The target is the GSKIP domain-containing protein from Rozella allomycis.

Target sequence: MLDLKQELTVLLKEYEGFILCHRFFSYDRSEIKFSITTIDSKTVNISFSQKGFLLREQHGADGMLFENFEALLNNVSPQFKFYFSNLLIKKLESDIN

Starting minibinder sequence: SEQRWKGAKLELQGNILFIRFDRKKRKEFENVKAFAEEKVKEYKLKVKAKPIELLGFHHYLVVVLRPEDRKILEKLAEEVAEKIKKELQ

Predicted complex (target, then binder):
């Protein structure tokens, strides 16, 4: 049985260093609605389904759909985007020592 | 500049080529990495290059150390893009 909530919970734990908090609003077999507060202190509402991560808009007409959570974070969290790149460069450099 | 496919990404920033694959595409990643390694050797590029696993992705970073190699890195990026395209068919 596919468990979207279990999949999302594992993902949120993997990204915990880049999220201040999260909150689940609702879920069923096909969709989970939740929010995250980024390290930029920005709160966004998201629908997770097999189609990916839908960034919800207040008007509801023009939500952006992201293939994966990293892509969503790059879009909504300037500090994540900056930090992720720096982390990769640091990992490249660290094995030289 | 940036190119994207389902499950992979290629980005060229200055003297750094970033190659990324989703975790599930390990075989495709290894094939593209091997291709890139062969091309670096063929073109006699002086590089630092390293595979990195981070946040659910396989990354391969190639940093050219000499300014004159930057144009060759651009050529490499295009060849790697074609290799990625073939691997994801």
């Amino acid at each position: 049985m596919l468990d979207l909530k279990q999949e999302l919970t594992v993902l949120l734990k993997e990204y915990e260093g880049f999220i201040l908090c999260h909150r689940f609003f609702s879920y069923d077999r096909s969709e989970i609605k939740f929010s995250i507060t980024t390290i930029d202190s920005k709160t966004v509402n998201i629908s997770f389904s097999q189609k990916g991560f839908l960034l919800r808009e207040q008007h509801g007409a023009d939500g952006m759909l992201f293939e994966n959570f990293e892509a969503l974070l790059n879009n909504v969290s300037p500090q994540f985007k900056f930090y992720f790149s720096n982390l990769l460069i640091k990992k490249l450099e660290s094995d030289i020592n | 500049s940036e190119q994207r496919w389902k499950g992979a990404k290629l980005e060229l920033q200055g003297n750094i080529l970033f190659i990324r694959f989703d975790r599930k595409k390990r075989k495709e990643f290894e094939n593209v990495k091997a291709f890139a390694e062969e091309k670096v050797k063929e073109y006699k590029l002086k590089v630092k290059a390293k595979p990195i696993e981070l946040l659910g992705f396989h990354h391969y970073l190639v940093v050219v150390l000499r300014p004159e190699d930057r144009k060759i890195l651009e050529k490499l990026a295009e060849e790697v893009a074609e290799k990625i395209k073939k691997e994801l068919q």

All structures and binding outcomes here are predictions from modeled complexes, not measurements.

Problem: The starting design is the first parent sequence, the best so far. Its strand residue I16 rests on target I89, while loop residue L55 contacts target E14, Y15 and F84, with a backbone hydrogen bond to Y15. Are I16F and L55I together predicted to strengthen or weaken binding?

Solution: Predicted to weaken it, and no reliable complex emerges. Both side chains stay hydrophobic, so shape may matter, but either mutation could be responsible.

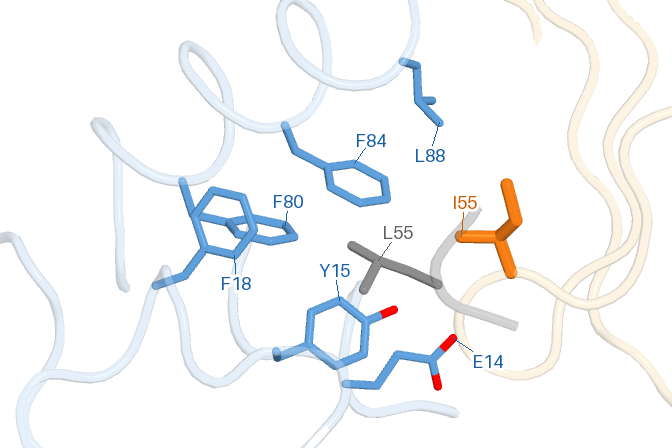
L55I near target E14, Y15 and F84, with the old side chain gray, the new one orange and target residues blue. Each close-up shows one of several predicted models, with close polar atoms joined by dashes; a bond that most other predictions lack is treated as absent in the text.

Problem: The binder's helix residue E28 has no lasting target contact, and its strand residue F57 lies against target E70. Is combining E28V with F57H likely to strengthen binding?

Solution: No, it probably weakens it, and the binder's placement becomes uncertain. Histidine may cover E70 less well, though an effect of valine on the binder's helix is also possible.

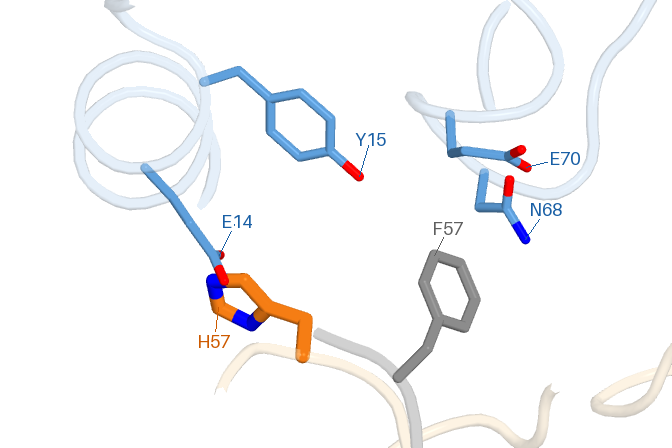
F57H overlaid on the parent pose, near target E14, Y15 and E70.

Problem: The binder's loop residue K6 only grazes target E67. Might K6R make this a weaker binder in the prediction?

Solution: Yes, a weaker predicted binder, with no dependable pose. The positive charge is preserved, and so faint an original contact does not explain the result.

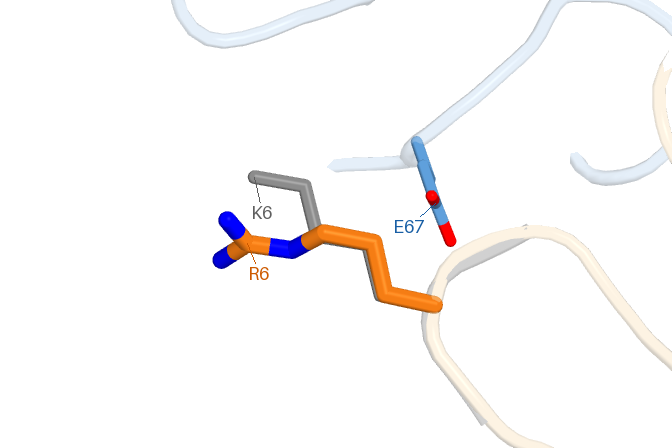
K6R overlaid on the parent pose, near target E67.

Problem: K48, on a binder strand, leans against target I96. Could K48Q give a tighter predicted hold on the target?

Solution: No, the predicted hold is looser, and the docking is uncertain. Glutamine is shorter and uncharged, so it may lack the hydrocarbon stretch that lysine lays against I96.

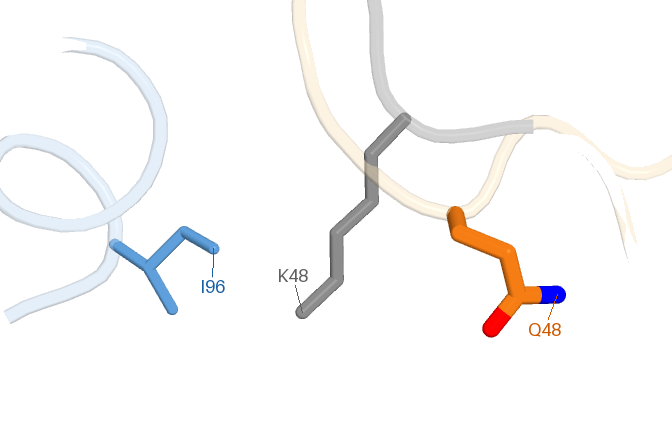
K48Q overlaid on the parent pose, near target I96.

Problem: On the binder's strands, R20 forms a salt bridge with target E70, and L61 nestles against target L88 and L92. Do R20H and L61K leave predicted binding better or worse?

Solution: Worse, with no trustworthy pose. Placing a charged lysine against two leucines is a plausible cause, but this trial cannot separate that from the change at position 20.

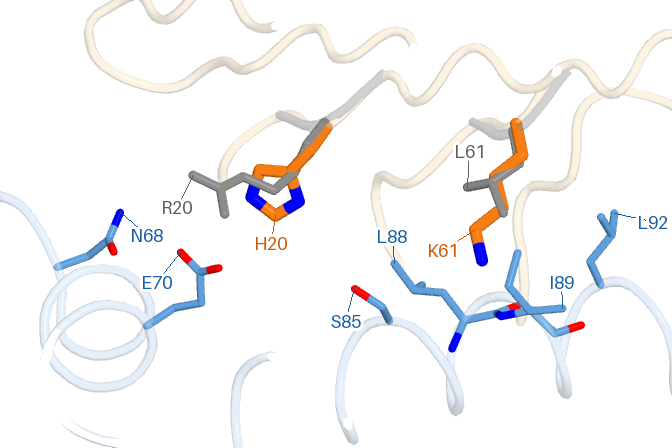
L61K and R20H overlaid on the parent pose, near target E70, L88 and L92.

Problem: The binder's strand residue K50 hydrogen bonds to the backbone of target K91, touches L92 and D95, and forms a salt bridge with D95. Is the K50S version predicted to bind better than the parent sequence?

Solution: No, it is predicted to be poorer, and its position on the target is unresolved. Serine has no charge and is probably too short to reach those partners.

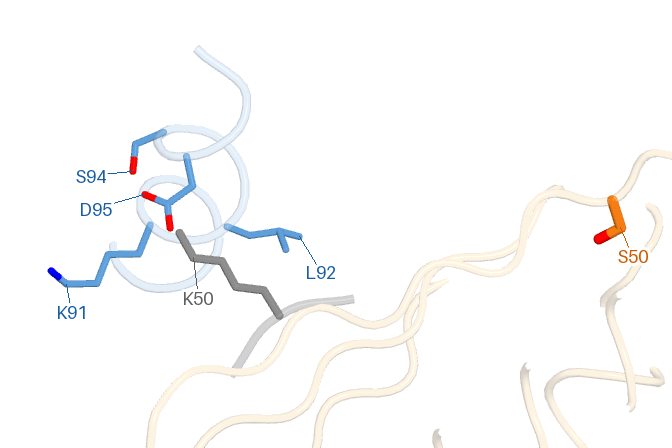
K50S overlaid on the parent pose, near target K91, L92 and D95.

Problem: Binder strand residue L12 makes no consistent target contact, whereas I52, on another strand, sits against target L88, K91 and L92. Are L12I and I52V predicted to strengthen or weaken binding?

Solution: Predicted to weaken it, leaving no convincing complex. Valine's missing carbon could open a gap at the interface, although L12I might instead disturb the binder's own packing.

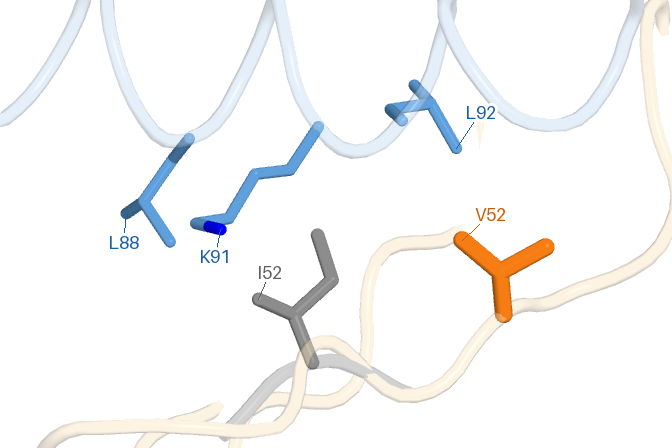
I52V overlaid on the parent pose, near target L88, K91 and L92.

Problem: Binder K50 still reaches the target's K91 backbone, L92 and D95. Is K50R likely to strengthen binding?

Solution: No, it probably weakens it, and the pose is unreliable. With both serine and arginine faring worse, the site seems to need lysine's particular reach and compact tip, beyond a positive charge.

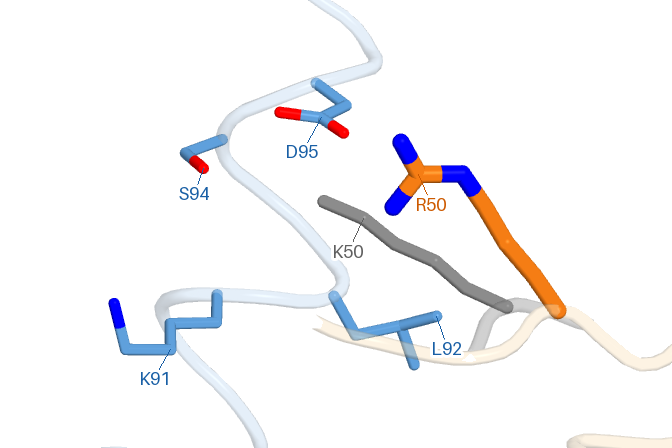
K50R overlaid on the parent pose, near target K91, L92 and D95.

Problem: K25 sits in a binder loop without any persistent target contact. Might K25L make this a weaker binder in the prediction?

Solution: Not weaker; it is predicted to be stronger, and K25L enters the parent sequence. Leucine makes no persistent contact either, so the interface offers no explanation.

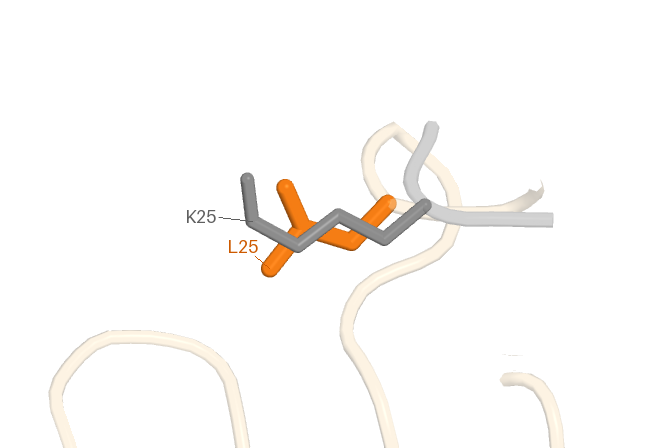
K25L, with no target residue close enough to be drawn.

Problem: Binder R20 pairs its positive charge with target E70. Could R20M give a tighter predicted hold?

Solution: Yes, a much tighter predicted hold, and R20M is carried forward. M20 lies against target E70 and F84, and binder R4 gains contact with target A71. Binder D22 is no longer close to the like-charged target E67, while binder R23 loses its salt bridge to target E14 and binder L54 its contact with target K91. A flexible, nonpolar side chain apparently suits this edge of the hydrophobic surface better than a charged one.

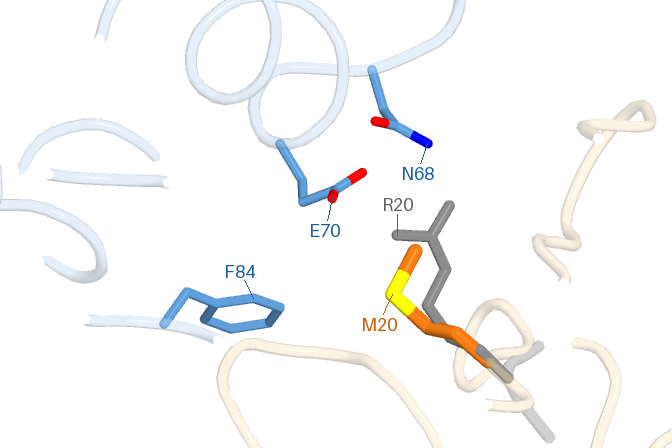
R20M near target N68, E70 and F84.

Problem: The binder's strand residue L54 rests on target F84, L87 and L88. Does L54W leave predicted binding better or worse?

Solution: Neither; predicted binding looks about equal, and the parent sequence keeps leucine. Tryptophan retains those contacts and adds target F18 and K91. Hydrogen bonds also appear from binder Q13 to target S85 and from the binder's L55 backbone to target Y15. There seems to be room for a large ring, but more contacts need not mean a better design.

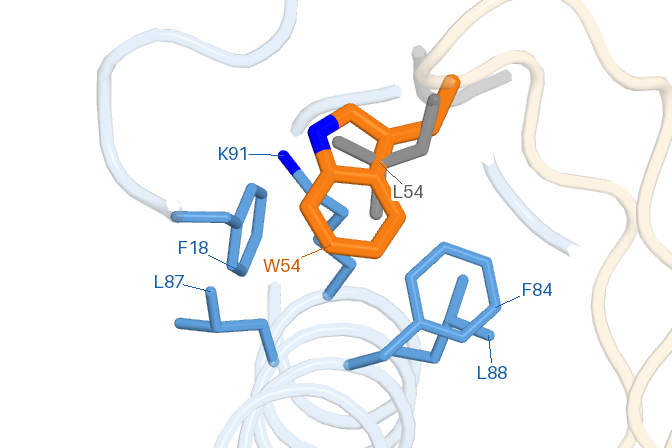
L54W near target F18, F84, L87, L88 and K91.

Problem: Binder loop residue R23 now lacks a regular target contact, and strand residue V63 touches target L92. Is the version with R23D and V63K predicted to bind better than the parent sequence?

Solution: Yes, it is the better predicted binder, and both mutations are kept. D23 has no regular partner, while K63 still touches target L92 and adds a salt bridge to E93. Binder Q13 gains a hydrogen bond to target S85, and binder K48 one to the target's E93 backbone. Contacts of binder K6 with target E67 and binder I52 with target L92 fade. Lysine plausibly serves both a nonpolar and an acidic neighbor, but neither mutation is tested alone.

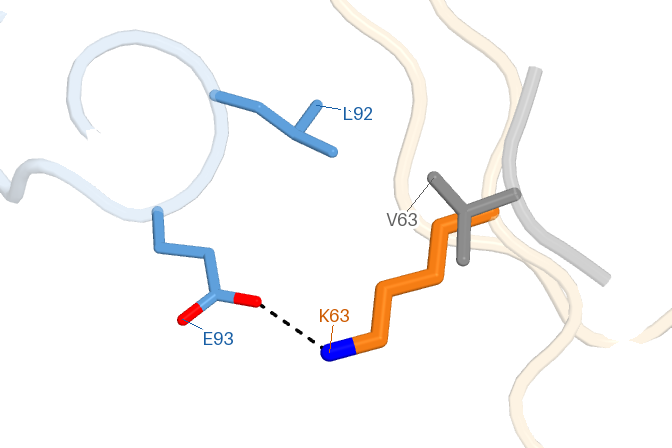
V63K near target L92 and E93.

Problem: The binder's loop residue L55 now sits among target Y15, F18 and F84. Is L55Q predicted to strengthen or weaken binding?

Solution: Predicted to weaken it greatly. Glutamine still touches Y15 and F84, and its backbone hydrogen bonds to Y15, but contact with target F18 is gone. A polar amide is probably a poor replacement for leucine among these aromatic rings.

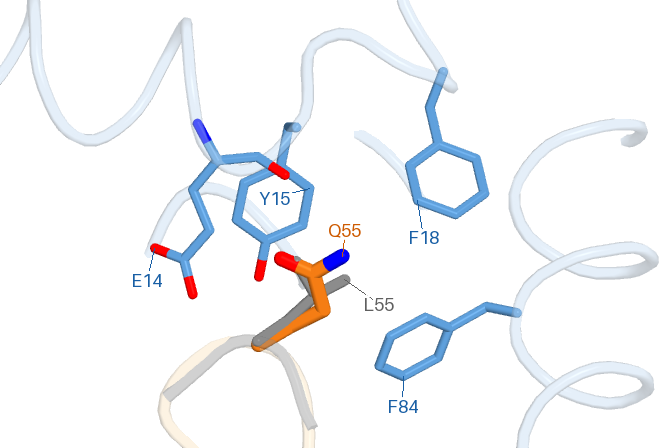
L55Q near target Y15, F18 and F84.

Problem: Binder L61 lies against target L88 and L92. Is L61F likely to strengthen binding?

Solution: No, it probably weakens it a great deal. Phenylalanine touches the same two leucines, but binder L54 loses contact with target F84 and L88. The larger ring may prop the surfaces apart, spoiling packing nearby.

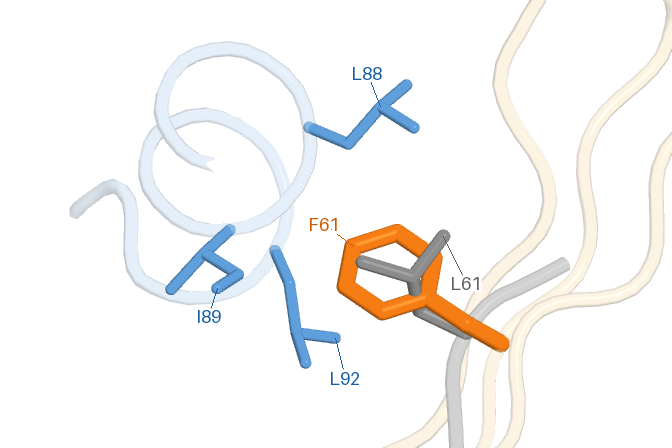
L61F near target L88, I89 and L92.

Problem: Binder K6, in its loop, makes only glancing contact with target E67. Might K6L make this a weaker binder in the prediction?

Solution: Not weaker, just about equivalent in the prediction, so the parent sequence stands. Leucine settles against E67 without evident benefit. Positive charge seems dispensable here, which leaves the earlier arginine result unexplained.

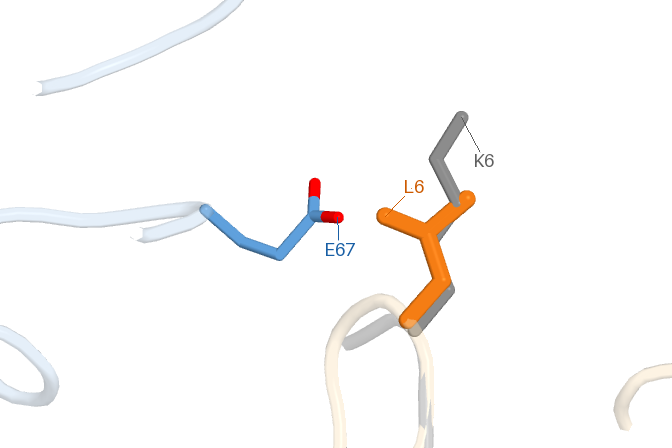
K6L near target E67.

Problem: The binder's strand residue R4 forms a salt bridge with target E70 and touches A71. Could R4L give a tighter predicted hold?

Solution: No, a far looser predicted hold. Leucine keeps no stable target contact, and binder E2 loses its hydrogen bond to target N74, although binder K6 gains contact with target E67. Arginine's length and charge probably anchor this strand. Unlike at position 20, trading a salt bridge to E70 for a nonpolar side chain is costly.

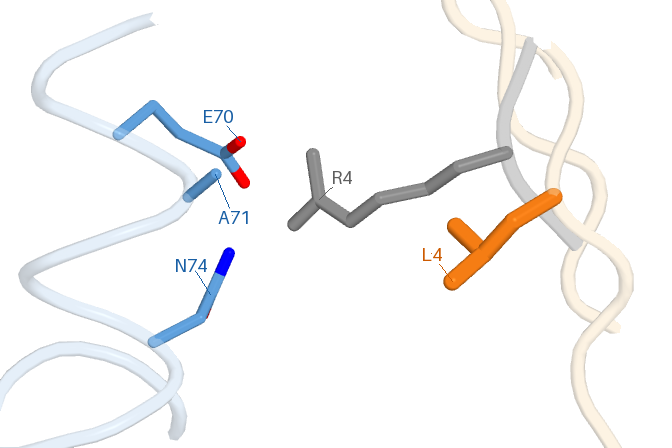
R4L near target E70, A71 and N74.

Problem: Binder strand residue K9 also forms a salt bridge with target E70, while binder L61 meets target L88 and L92. Do K9R and L61Y leave predicted binding better or worse?

Solution: Far worse, with no credible pose. Tyrosine may crowd the site as phenylalanine seems to, but a contribution from K9R cannot be excluded.

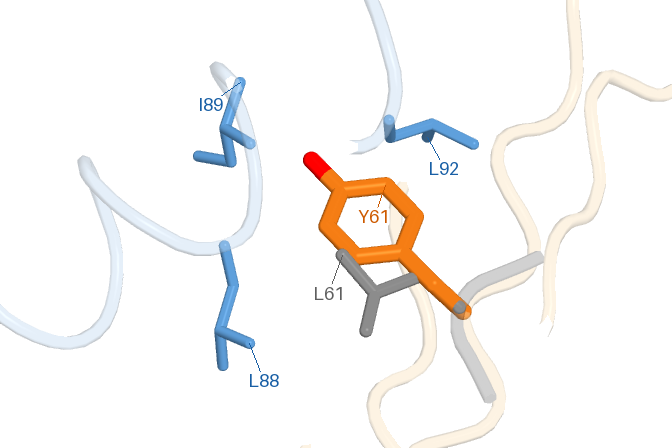
L61Y near target L88, I89 and L92.

The best design overall carries R20M, R23D, K25L and V63K. It is predicted to bind far better than the starting design, through a confidently modeled interface.

Final sequence: SEQRWKGAKLELQGNILFIMFDDKLRKEFENVKAFAEEKVKEYKLKVKAKPIELLGFHHYLVKVLRPEDRKILEKLAEEVAEKIKKELQ

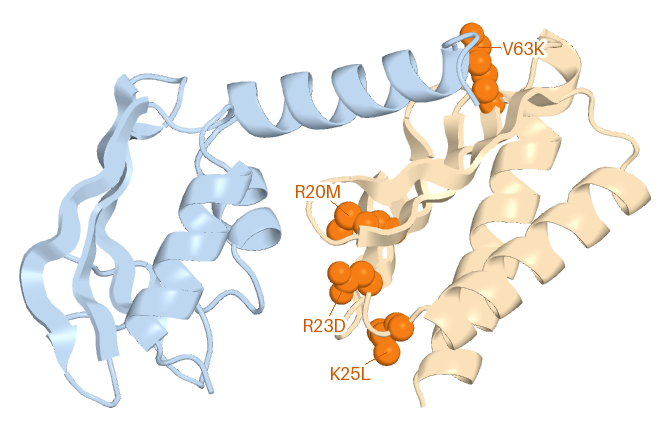
The whole final complex, with the target pale blue, the binder pale orange and side chains that differ from the start as orange spheres.

The predictions favor a binder that covers the target's helical F84, L87, L88, I89 and L92 with closely fitted, largely nonpolar side chains, here binder I16, F18, I52, L54, H59 and L61. Leucine is preferred at binder position 55, against target Y15, F18 and F84, and at 61, while 54 also tolerates tryptophan.

Around target E70, the predictions favor methionine at binder position 20 and arginine at 4, with binder K9 adding a salt bridge and F57 further packing. Near target K91 to I96, they favor lysines at binder positions 48 and 50, and probably 63, whose long chains touch L92 while the residues also make backbone hydrogen bonds or a salt bridge. The changes to avoid, by these predictions, are an aromatic ring at binder position 61, a polar amide at 55, loss of arginine at 4, arginine at 6, and replacement of the lysines at 48 and 50.